Mutating a minibinder against 6-phosphogluconolactonase

Target, 6-phosphogluconolactonase from Zetaproteobacteria: MRWVRLPTAEAVAVRAARFIATACRRAVSRRGTFHWVLAGGTTPERCYRLLRDCPLPWHKTHCWFGDERLLPGGHPERNETMARRALLDHVPIPDAHIHAIPYADDAGQAAMHYARMLAERCTLPFDLVMLGMGEDGHTASLFPGQLEPVAARLTIPVTKAPKPPAQRVSMTSHLLNQHRHCLILVTGEQKTHALRRIQHGAPLPAARITRAWWLIDREAWPSGYKSDGWASARRL

Starting binder, 84 residues: MEPRYVVTSADADAPDTESQFRTEADALRAALGVSDSSPDLDSVLLRAFEVRDDDASLEVELNDDGTIVIDLADTDSRHTIRRV

Modelled complex:
């Protein structure tokens, strides 16, 4: 696994913003576009606000969402609403390049529509996937104890999220793993237990994401991990 | 004097070594085994992500004082980068 340890949640957000800017410029230079999967949460929001001042090729950037609450457009609890307020309304990204998960009366219909949008508008792999992790080890809206479909599905409905709202749409781990780069942002002491479980091989949803760079603040980092004792064991 | 970086490398079966570099990117490339001309920390980290084997554990610590500690499981080594 690939770990980047930083002193604070702000340092995590700053590092993530710099990594995204670098990945964006390289993707556009090499391939003409940057397809980026956004996450909800407070640390991603900090990162988005920092990116407002970056002179990136926004007209070549396409934004997708790893998950969304099944709520009408403009609702303050939508991840899209937060991302627009924090970044997307402040940069010259075309509205047609903001690929929001649609609202529908039924999470299944919304999921099917988003899978169709992905198939029509995106050539995989994504240039960058950004994710967080919950206290229970969930990522996107993939929760422990809830099955993912067998192979090849891009999106799923979620009807029993453990925190309101219960209904969501999520990209699958199969889709999220189709990336050139992936960041998982984990901050705060409330995340330490789930991180320790993942480090010991627990099959939590965030652990299904491969080839990810985990950006972890000091508060979230589990004490007693192998590298913490490395220098002491080797000195003589 | 030009700003410089010192890399202290510790391997399981060898004495610690020390190398000097003009830039942080040069020090990082040496420590991570990245052979391209990536010009800064973020570019080197991005490149290391692309070229290094996912099976091998990689840990990077970015400290408040600018010190960088890199643990490489594939070579069982630790590299500490400090600005001088």
């Amino acid at each position: 696994m690939r770990w980047v340890r930083l002193p604070t949640a702000e340092a995590v957000a700053v590092r993530a913003a710099r990594f995204i800017a670098t990945a964006c410029r390289r993707a556009v230079s090499r391939r003409g576009t940057f397809h980026w999967v956004l996450a909800g949460g407070t640390t991603p929001e900090r990162c988005y606000r920092l990116l407002r001042d970056c002179p990136l090729p926004w007209h070549k950037t396409h934004c997708w969402f790893g998950d969304e609450r099944l709520l009408p457009g403009g609702h303050p609890e939508r991840n899209e609403t937060m991302a627009r307020r924090a970044l997307l309304d402040h940069v010259p990204i075309p509205d047609a390049h903001i690929h929001a998960i649609p609202y529908a009366d039924d999470a299944g219909q919304a999921a099917m529509h988003y899978a169709r949008m992905l198939a029509e508008r995106c050539t995989l792999p994504f240039d960058l996937v950004m994710l967080g992790m919950g206290e229970d080890g969930h990522t996107a809206s993939l929760f422990p104890g809830q099955l993912e479909p067998v192979a090849a599905r891009l999106t799923i409905p979620v009807t029993k999220a453990p925190k309101p709202p219960a209904q969501r749409v999520s990209m699958t781990s199969h889709l999220l793993n189709q990336h050139r780069h992936c960041l998982i942002l984990v901050t705060g002491e409330q995340k330490t237990h789930a991180l320790r479980r993942i480090q010991h091989g627990a099959p939590l949803p965030a652990a299904r994401i491969t080839r990810a760079w985990w950006l972890i603040d000091r508060e979230a980092w589990p004490s007693g991990y192998k590298s913490d004792g490395w220098a002491s064991a080797r000195r003589l | 004097m030009e700003p410089r970086y010192v890399v202290t490398s510790a391997d399981a079966d060898a004495p610690d070594t020390e190398s000097q570099f003009r830039t942080e990117a040069d020090a990082l490339r040496a420590a991570l085994g990245v052979s391209d001309s990536s010009p800064d920390l973020d570019s080197v980290l991005l490149r290391a992500f692309e070229v290094r084997d996912d099976d091998a554990s990689l840990e990077v610590e970015l400290n408040d004082d600018g010190t960088i500690v890199i643990d490489l499981a594939d070579t069982d080594s630790r590299h500490t980068i400090r600005r001088v």

The site spans the target's N-terminal strand (Met1 to Leu6), a helix face from Arg15 to Arg30, and a patch around His181 and Trp213. The binder's third strand pairs with the target strand, while its second helix lies against the helix face and the patch. All structures and binding effects here are computed, not measured in a laboratory. Each mutant is made from, and compared with, the best binder so far, called the working design.

1. Does changing Glu50 to Thr make this a weaker binder? Result: Yes, it is predicted to be far weaker, and is set aside. Glu50, in the binder's second helix, forms salt bridges with the target's Arg26 and Arg30 and hydrogen-bonds to and packs against its His181. Threonine only grazes His181. Its short reach probably matters, and a side chain that branches next to the backbone also suits a helix poorly.

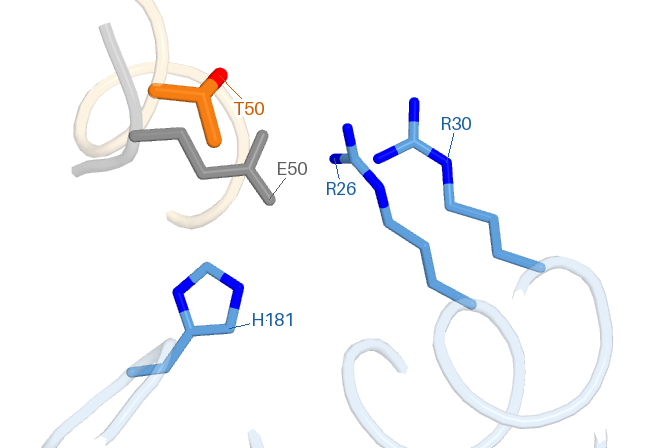
Glu50 to Thr beside the target's Arg26, Arg30 and His181, with the old side chain gray, the new one orange and target residues blue. Each close-up shows one of several predicted models, with close polar atoms joined by dashes; only those that persist from model to model count as bonds in the text.

2. Is Arg78 to Phe deleterious to binding? Result: Yes, severely so in the prediction, and Arg78 stays. From the binder's fifth strand, arginine hydrogen-bonds to the backbone of the target's Ser227 and rests on its Trp230. Phenylalanine touches Trp230 and Arg234 but cannot donate that bond, a likely cost. The binder's Asp54 also loses its salt bridge to the target's Arg2.

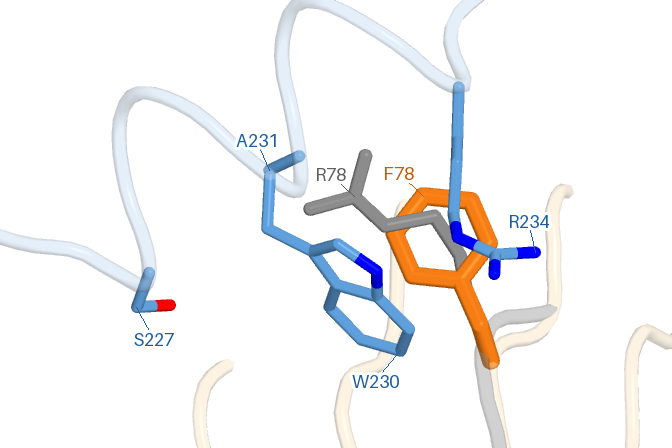
Arg78 to Phe, with the target's Ser227, Trp230 and Arg234.

3. If Leu58 to Asn were adopted, would it be worth keeping? Result: No, predicted binding declines sharply. Leu58, in the third strand, makes backbone hydrogen bonds with the target's Met1 and Trp3 and packs against its Arg2 and Trp213. Asparagine retains only a faint touch on Met1, and the binder's Leu41 and Phe49 lose some contacts too. The leucine side chain seems to hold the paired strands in place.

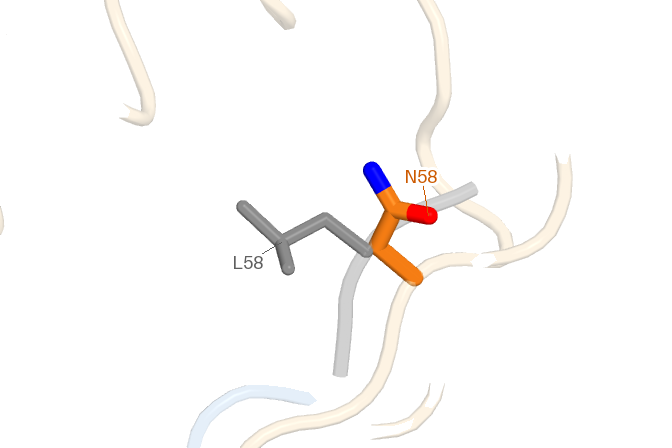
Leu58 to Asn, with the old binder laid onto the new pose and no target residue near enough to draw.

4. Might Asp42 to Val weaken the binder? Result: Yes, the modelled binding is much weaker, so Asp42 stays. Valine at this second-helix position packs against the target's Arg18, Phe19 and Thr22, but gives up aspartate's salt bridge to its Arg15. The binder's Phe49 and Asp54 also lose their bonds to the target's Arg2. Extra nonpolar contact apparently cannot replace a negative charge here.

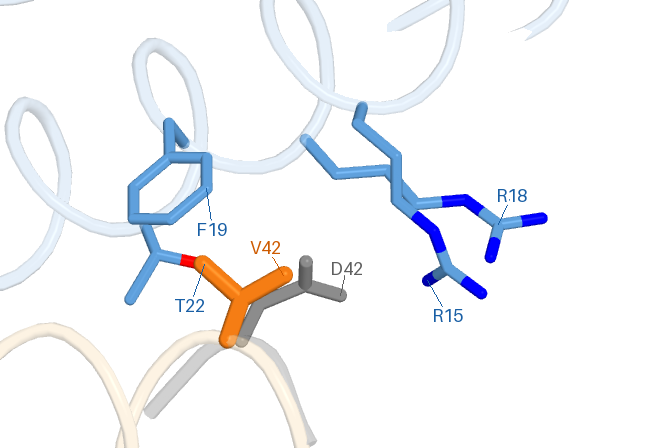
Asp42 to Val, with the target's Arg15, Arg18, Phe19 and Thr22.

5. Are Glu50 to Leu and Glu59 to Leu together deleterious? Result: No, the pair is predicted to be about neutral, and the working design stands. Leu50 loses the salt bridges and hydrogen bond but, unlike threonine, still packs on the target's His181. Leu59, in the third strand, drops a hydrogen bond to the target's Ser227 and adds Arg5 and Trp221 to its contacts with Trp3 and Tyr225. The binder's Glu61 and Asn63 also gain bonds to the target's Arg218. Both mutations may be harmless, or gains may offset losses.

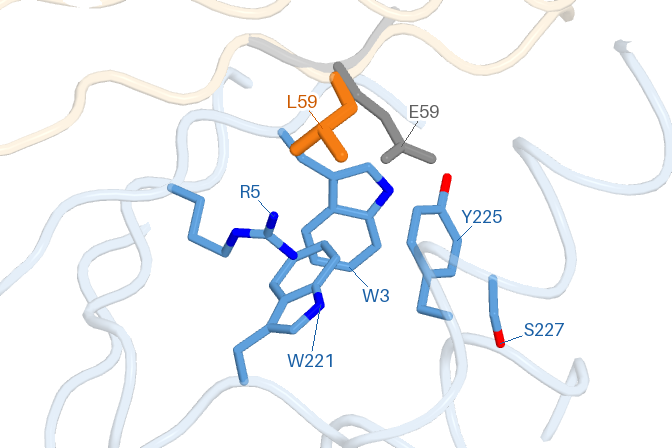
Glu59 to Leu, with the target's Trp3, Arg5, Trp221, Tyr225 and Ser227.

6. Would Ser77 to Trp be worth keeping? Result: No, computed binding declines. Serine in the fifth strand only brushes the target's Trp230, and the much larger tryptophan does no more. Elsewhere, the binder's Glu59 gains a salt bridge to the target's Arg5 while Asp54 loses its own to Arg2. These contacts do not clearly explain the decline.

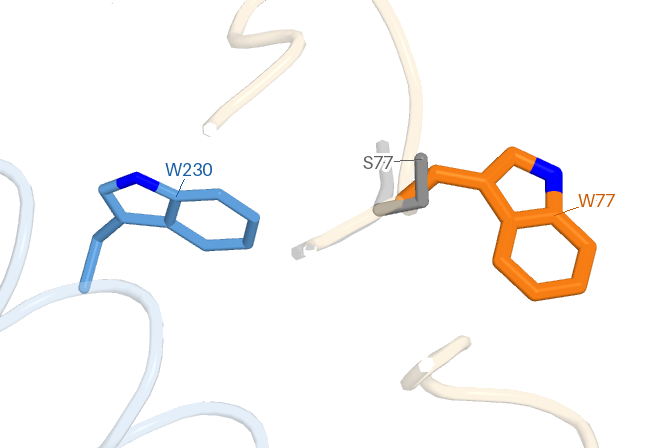
Ser77 to Trp, with the target's Trp230.

7. Does Asp42 to Lys leave the binder weaker? Result: Yes, far weaker by prediction, and it is dropped. The mutant has no reliable placement on the target, so its contacts are unknown. Lysine would bring a positive charge toward the target's Arg15 and Arg18, making repulsion plausible. Like valine, it removes the acid that pairs with Arg15.

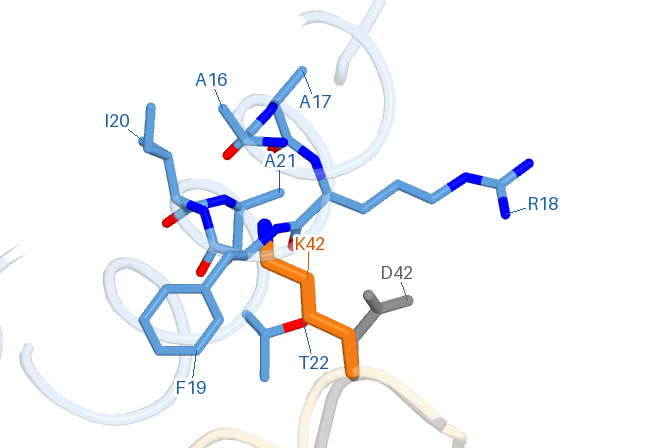
Asp42 to Lys, laid onto the earlier design's pose, with the target's Arg18, Phe19 and Thr22.

8. Is Ala10 to Met harmful to binding? Result: No, it is computed to be roughly neutral, and is not carried forward. Alanine in the binder's first strand touches the target's Trp230, and methionine does the same. The longer side chain finds no new partner, which suggests that added bulk has little to offer here.

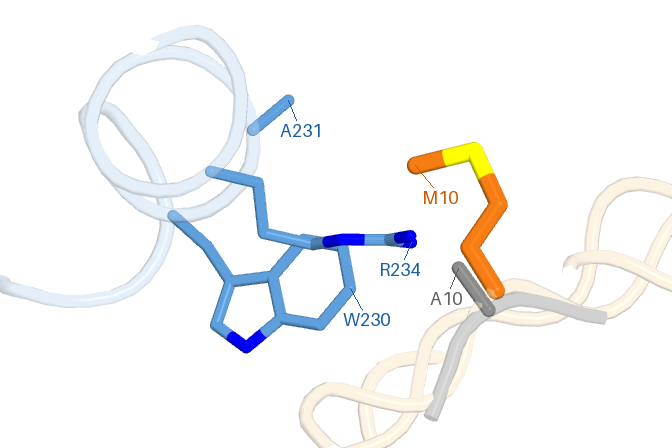
Ala10 to Met, with the target's Trp230, Ala231 and Arg234.

9. If Ala10 to Asp and Leu58 to Phe were adopted together, would they be worth keeping? Result: No, binding is expected to decline. Asp10 trades contact with the target's Trp230 for a salt bridge to its Arg234. Phe58 preserves the strand pairing and the contact with the target's Arg2, but no longer packs on its Trp213. That loss echoes the asparagine mutant, though either mutation could be responsible.

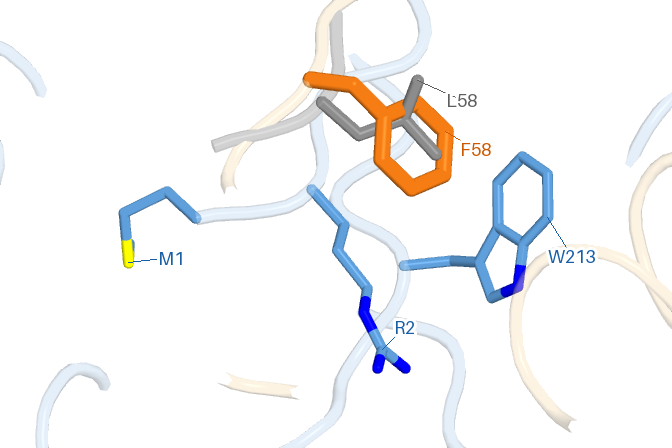
Leu58 to Phe, with the target's Met1, Arg2 and Trp213.

10. Do Leu46 to Ser and Asp76 to Tyr make a weaker binder? Result: Yes, a far weaker one in the prediction, and neither is kept. No dependable bound structure emerges. Leu46, in the second helix, normally nestles among the target's Phe19, Thr22, Ala23, Arg26 and His181, whereas Asp76, in the fifth strand, hardly reaches its Trp230. Putting a small polar serine in that hollow is the likelier cause, but the pair does not isolate it.

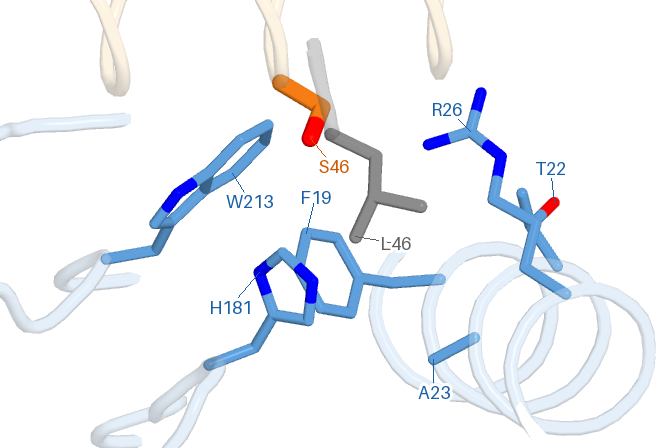
Leu46 to Ser, with the target's Phe19, Thr22, Ala23, Arg26, His181 and Trp213.

11. Are Glu50 to Leu and Arg78 to Lys deleterious in combination? Result: Yes, the predicted loss is large, and the working design is unchanged. Leu50 again keeps only its packing on the target's His181. Lys78 preserves the charge but loses the hydrogen bond to the target's Ser227 and the contact with its Trp230. Arginine's broad, flat tip may be needed, as the phenylalanine mutant also suggests. However, Leu50 may carry a cost that Leu59 masked earlier.

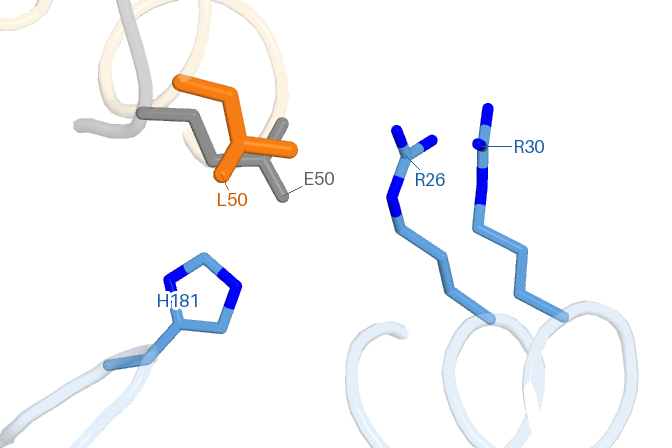
Glu50 to Leu, with the target's Arg26, Arg30 and His181.

12. Would Phe49 to Ala be worth keeping? Result: Yes, predicted binding improves, and this becomes the working design. Phe49, in the second helix, packs against the target's Arg180, His181, Arg211, Ala212 and Trp213. Alanine gives all that up, retaining only the backbone hydrogen bond to the target's Arg2. Meanwhile, the binder's Asp42 gains packing on the target's Arg15 and Phe19, and Asp54 on its Arg2. Perhaps the ring crowds the interface, and removing it lets the binder settle more closely.

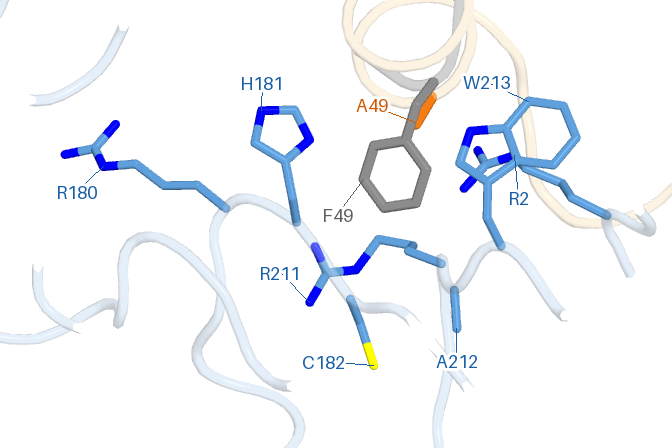
Phe49 to Ala, with the target's Arg2, Arg180, His181, Arg211, Ala212 and Trp213.

13. Do Glu59 to Ile and Glu61 to Thr weaken the binder? Result: No, it is predicted to be stronger, and both join Ala49 in the working design. Ile59 loses the hydrogen bond to the target's Ser227, keeps contact with its Trp3 and Trp221, and adds Arg5 and Lys226. Thr61 still packs on the target's Arg5, with a hydrogen bond replacing a salt bridge. Both new side chains branch next to the backbone, a shape that favors strands and may steady the binder's third strand. Their separate contributions are unknown.

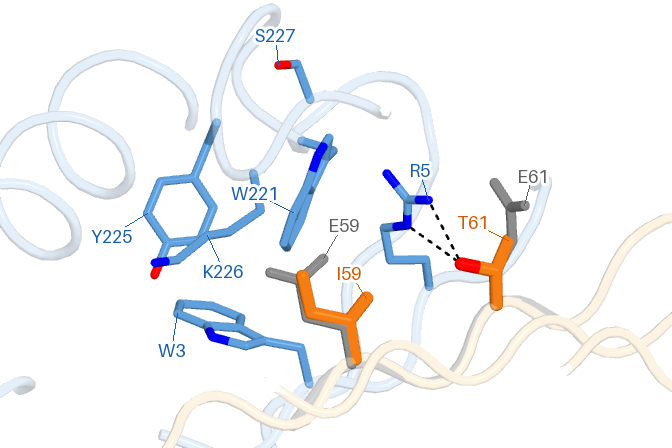
Glu59 to Ile and Glu61 to Thr, with the target's Trp3, Arg5, Trp221, Tyr225, Lys226 and Ser227.

14. Is Glu50 to Pro deleterious? Result: Yes, modelled binding is weaker, and Glu50 stays. Proline loses the salt bridge to the target's Arg26 and all contact with its His181, merely skimming Arg2. The binder's Arg47 now lies near the like-charged Arg26 and Arg30 of the target, and Asp42 loses much of its packing. Proline lacks the backbone hydrogen that helices rely on, so it may also distort this one.

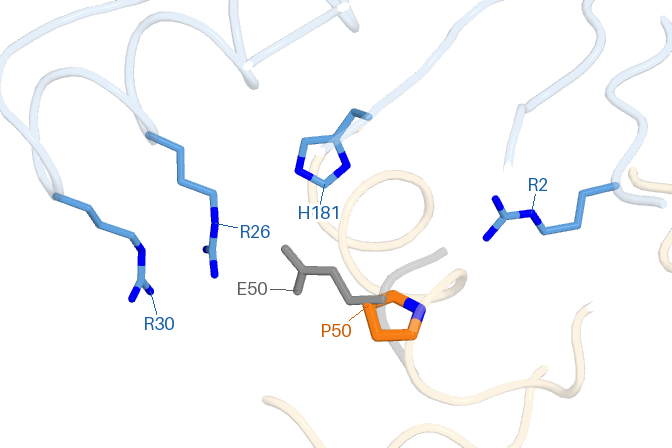
Glu50 to Pro, with the target's Arg2, Arg26, Arg30 and His181.

15. If Leu45 to Ser and Leu58 to Lys were adopted, would they be worth keeping? Result: No, predicted binding falls steeply, and the mutant cannot be placed on the target with confidence. Leu45, in the second helix, and Leu58 both pack against the target's Trp213. Polar replacements probably strip that ring of its nonpolar partners, and lysine would also bring positive charge near the target's Arg2. The blame cannot be divided between the two.

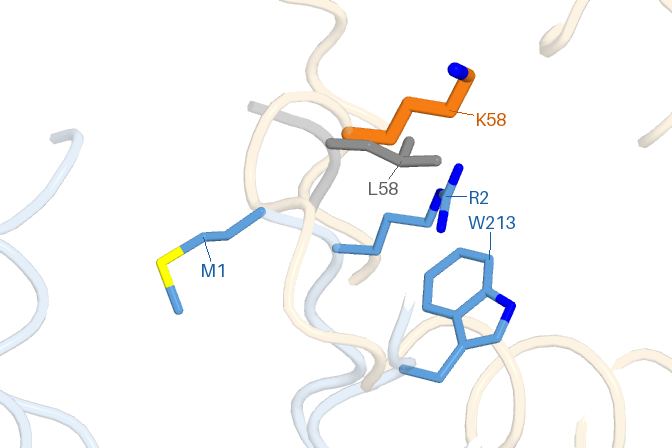
Leu58 to Lys, laid onto the earlier design's pose, with the target's Met1, Arg2 and Trp213.

The best design is mutant 13, carrying Phe49 to Ala, Glu59 to Ile and Glu61 to Thr. It is predicted to bind far better than the starting binder, with a confidently modelled interface.

Final binder: MEPRYVVTSADADAPDTESQFRTEADALRAALGVSDSSPDLDSVLLRAAEVRDDDASLIVTLNDDGTIVIDLADTDSRHTIRRV

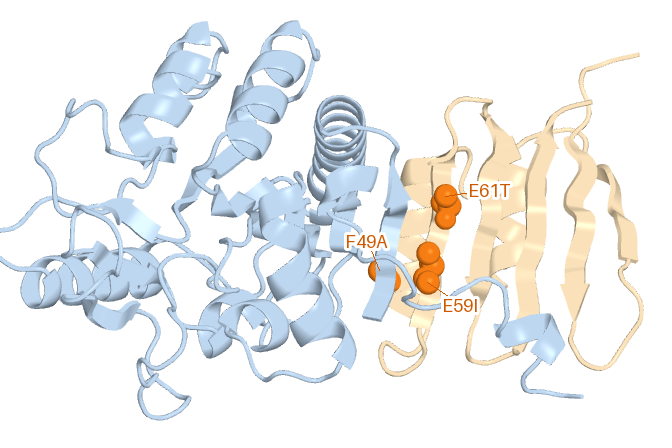
The final complex, with the target pale blue, the binder pale orange and side chains that differ from the start as orange spheres.

For this target, the predictions favor a binder strand that pairs with the target's N-terminal strand through the backbones of Leu58, Val60 and Leu62, with isoleucine at 59 and threonine at 61 as a pair. They favor leucine at binder position 58 against the target's Trp213 and, on evidence from double mutants only, at 45 beside the same ring and at 46 by the target's Phe19. Binder position 49 does better with a small alanine, despite phenylalanine's wider contacts.

Around this core, the predictions favor aspartate at binder position 42, facing the target's Arg15, and arginine at 78, which in the final model forms a salt bridge with the target's Asp228. Glutamate suits position 50, by the target's Arg26 and His181, although leucine is tolerated there alongside Leu59. They argue against valine or lysine at 42, threonine or proline at 50, and polar substitutes for the core leucines, and they show no reward for added bulk at 10 or 77.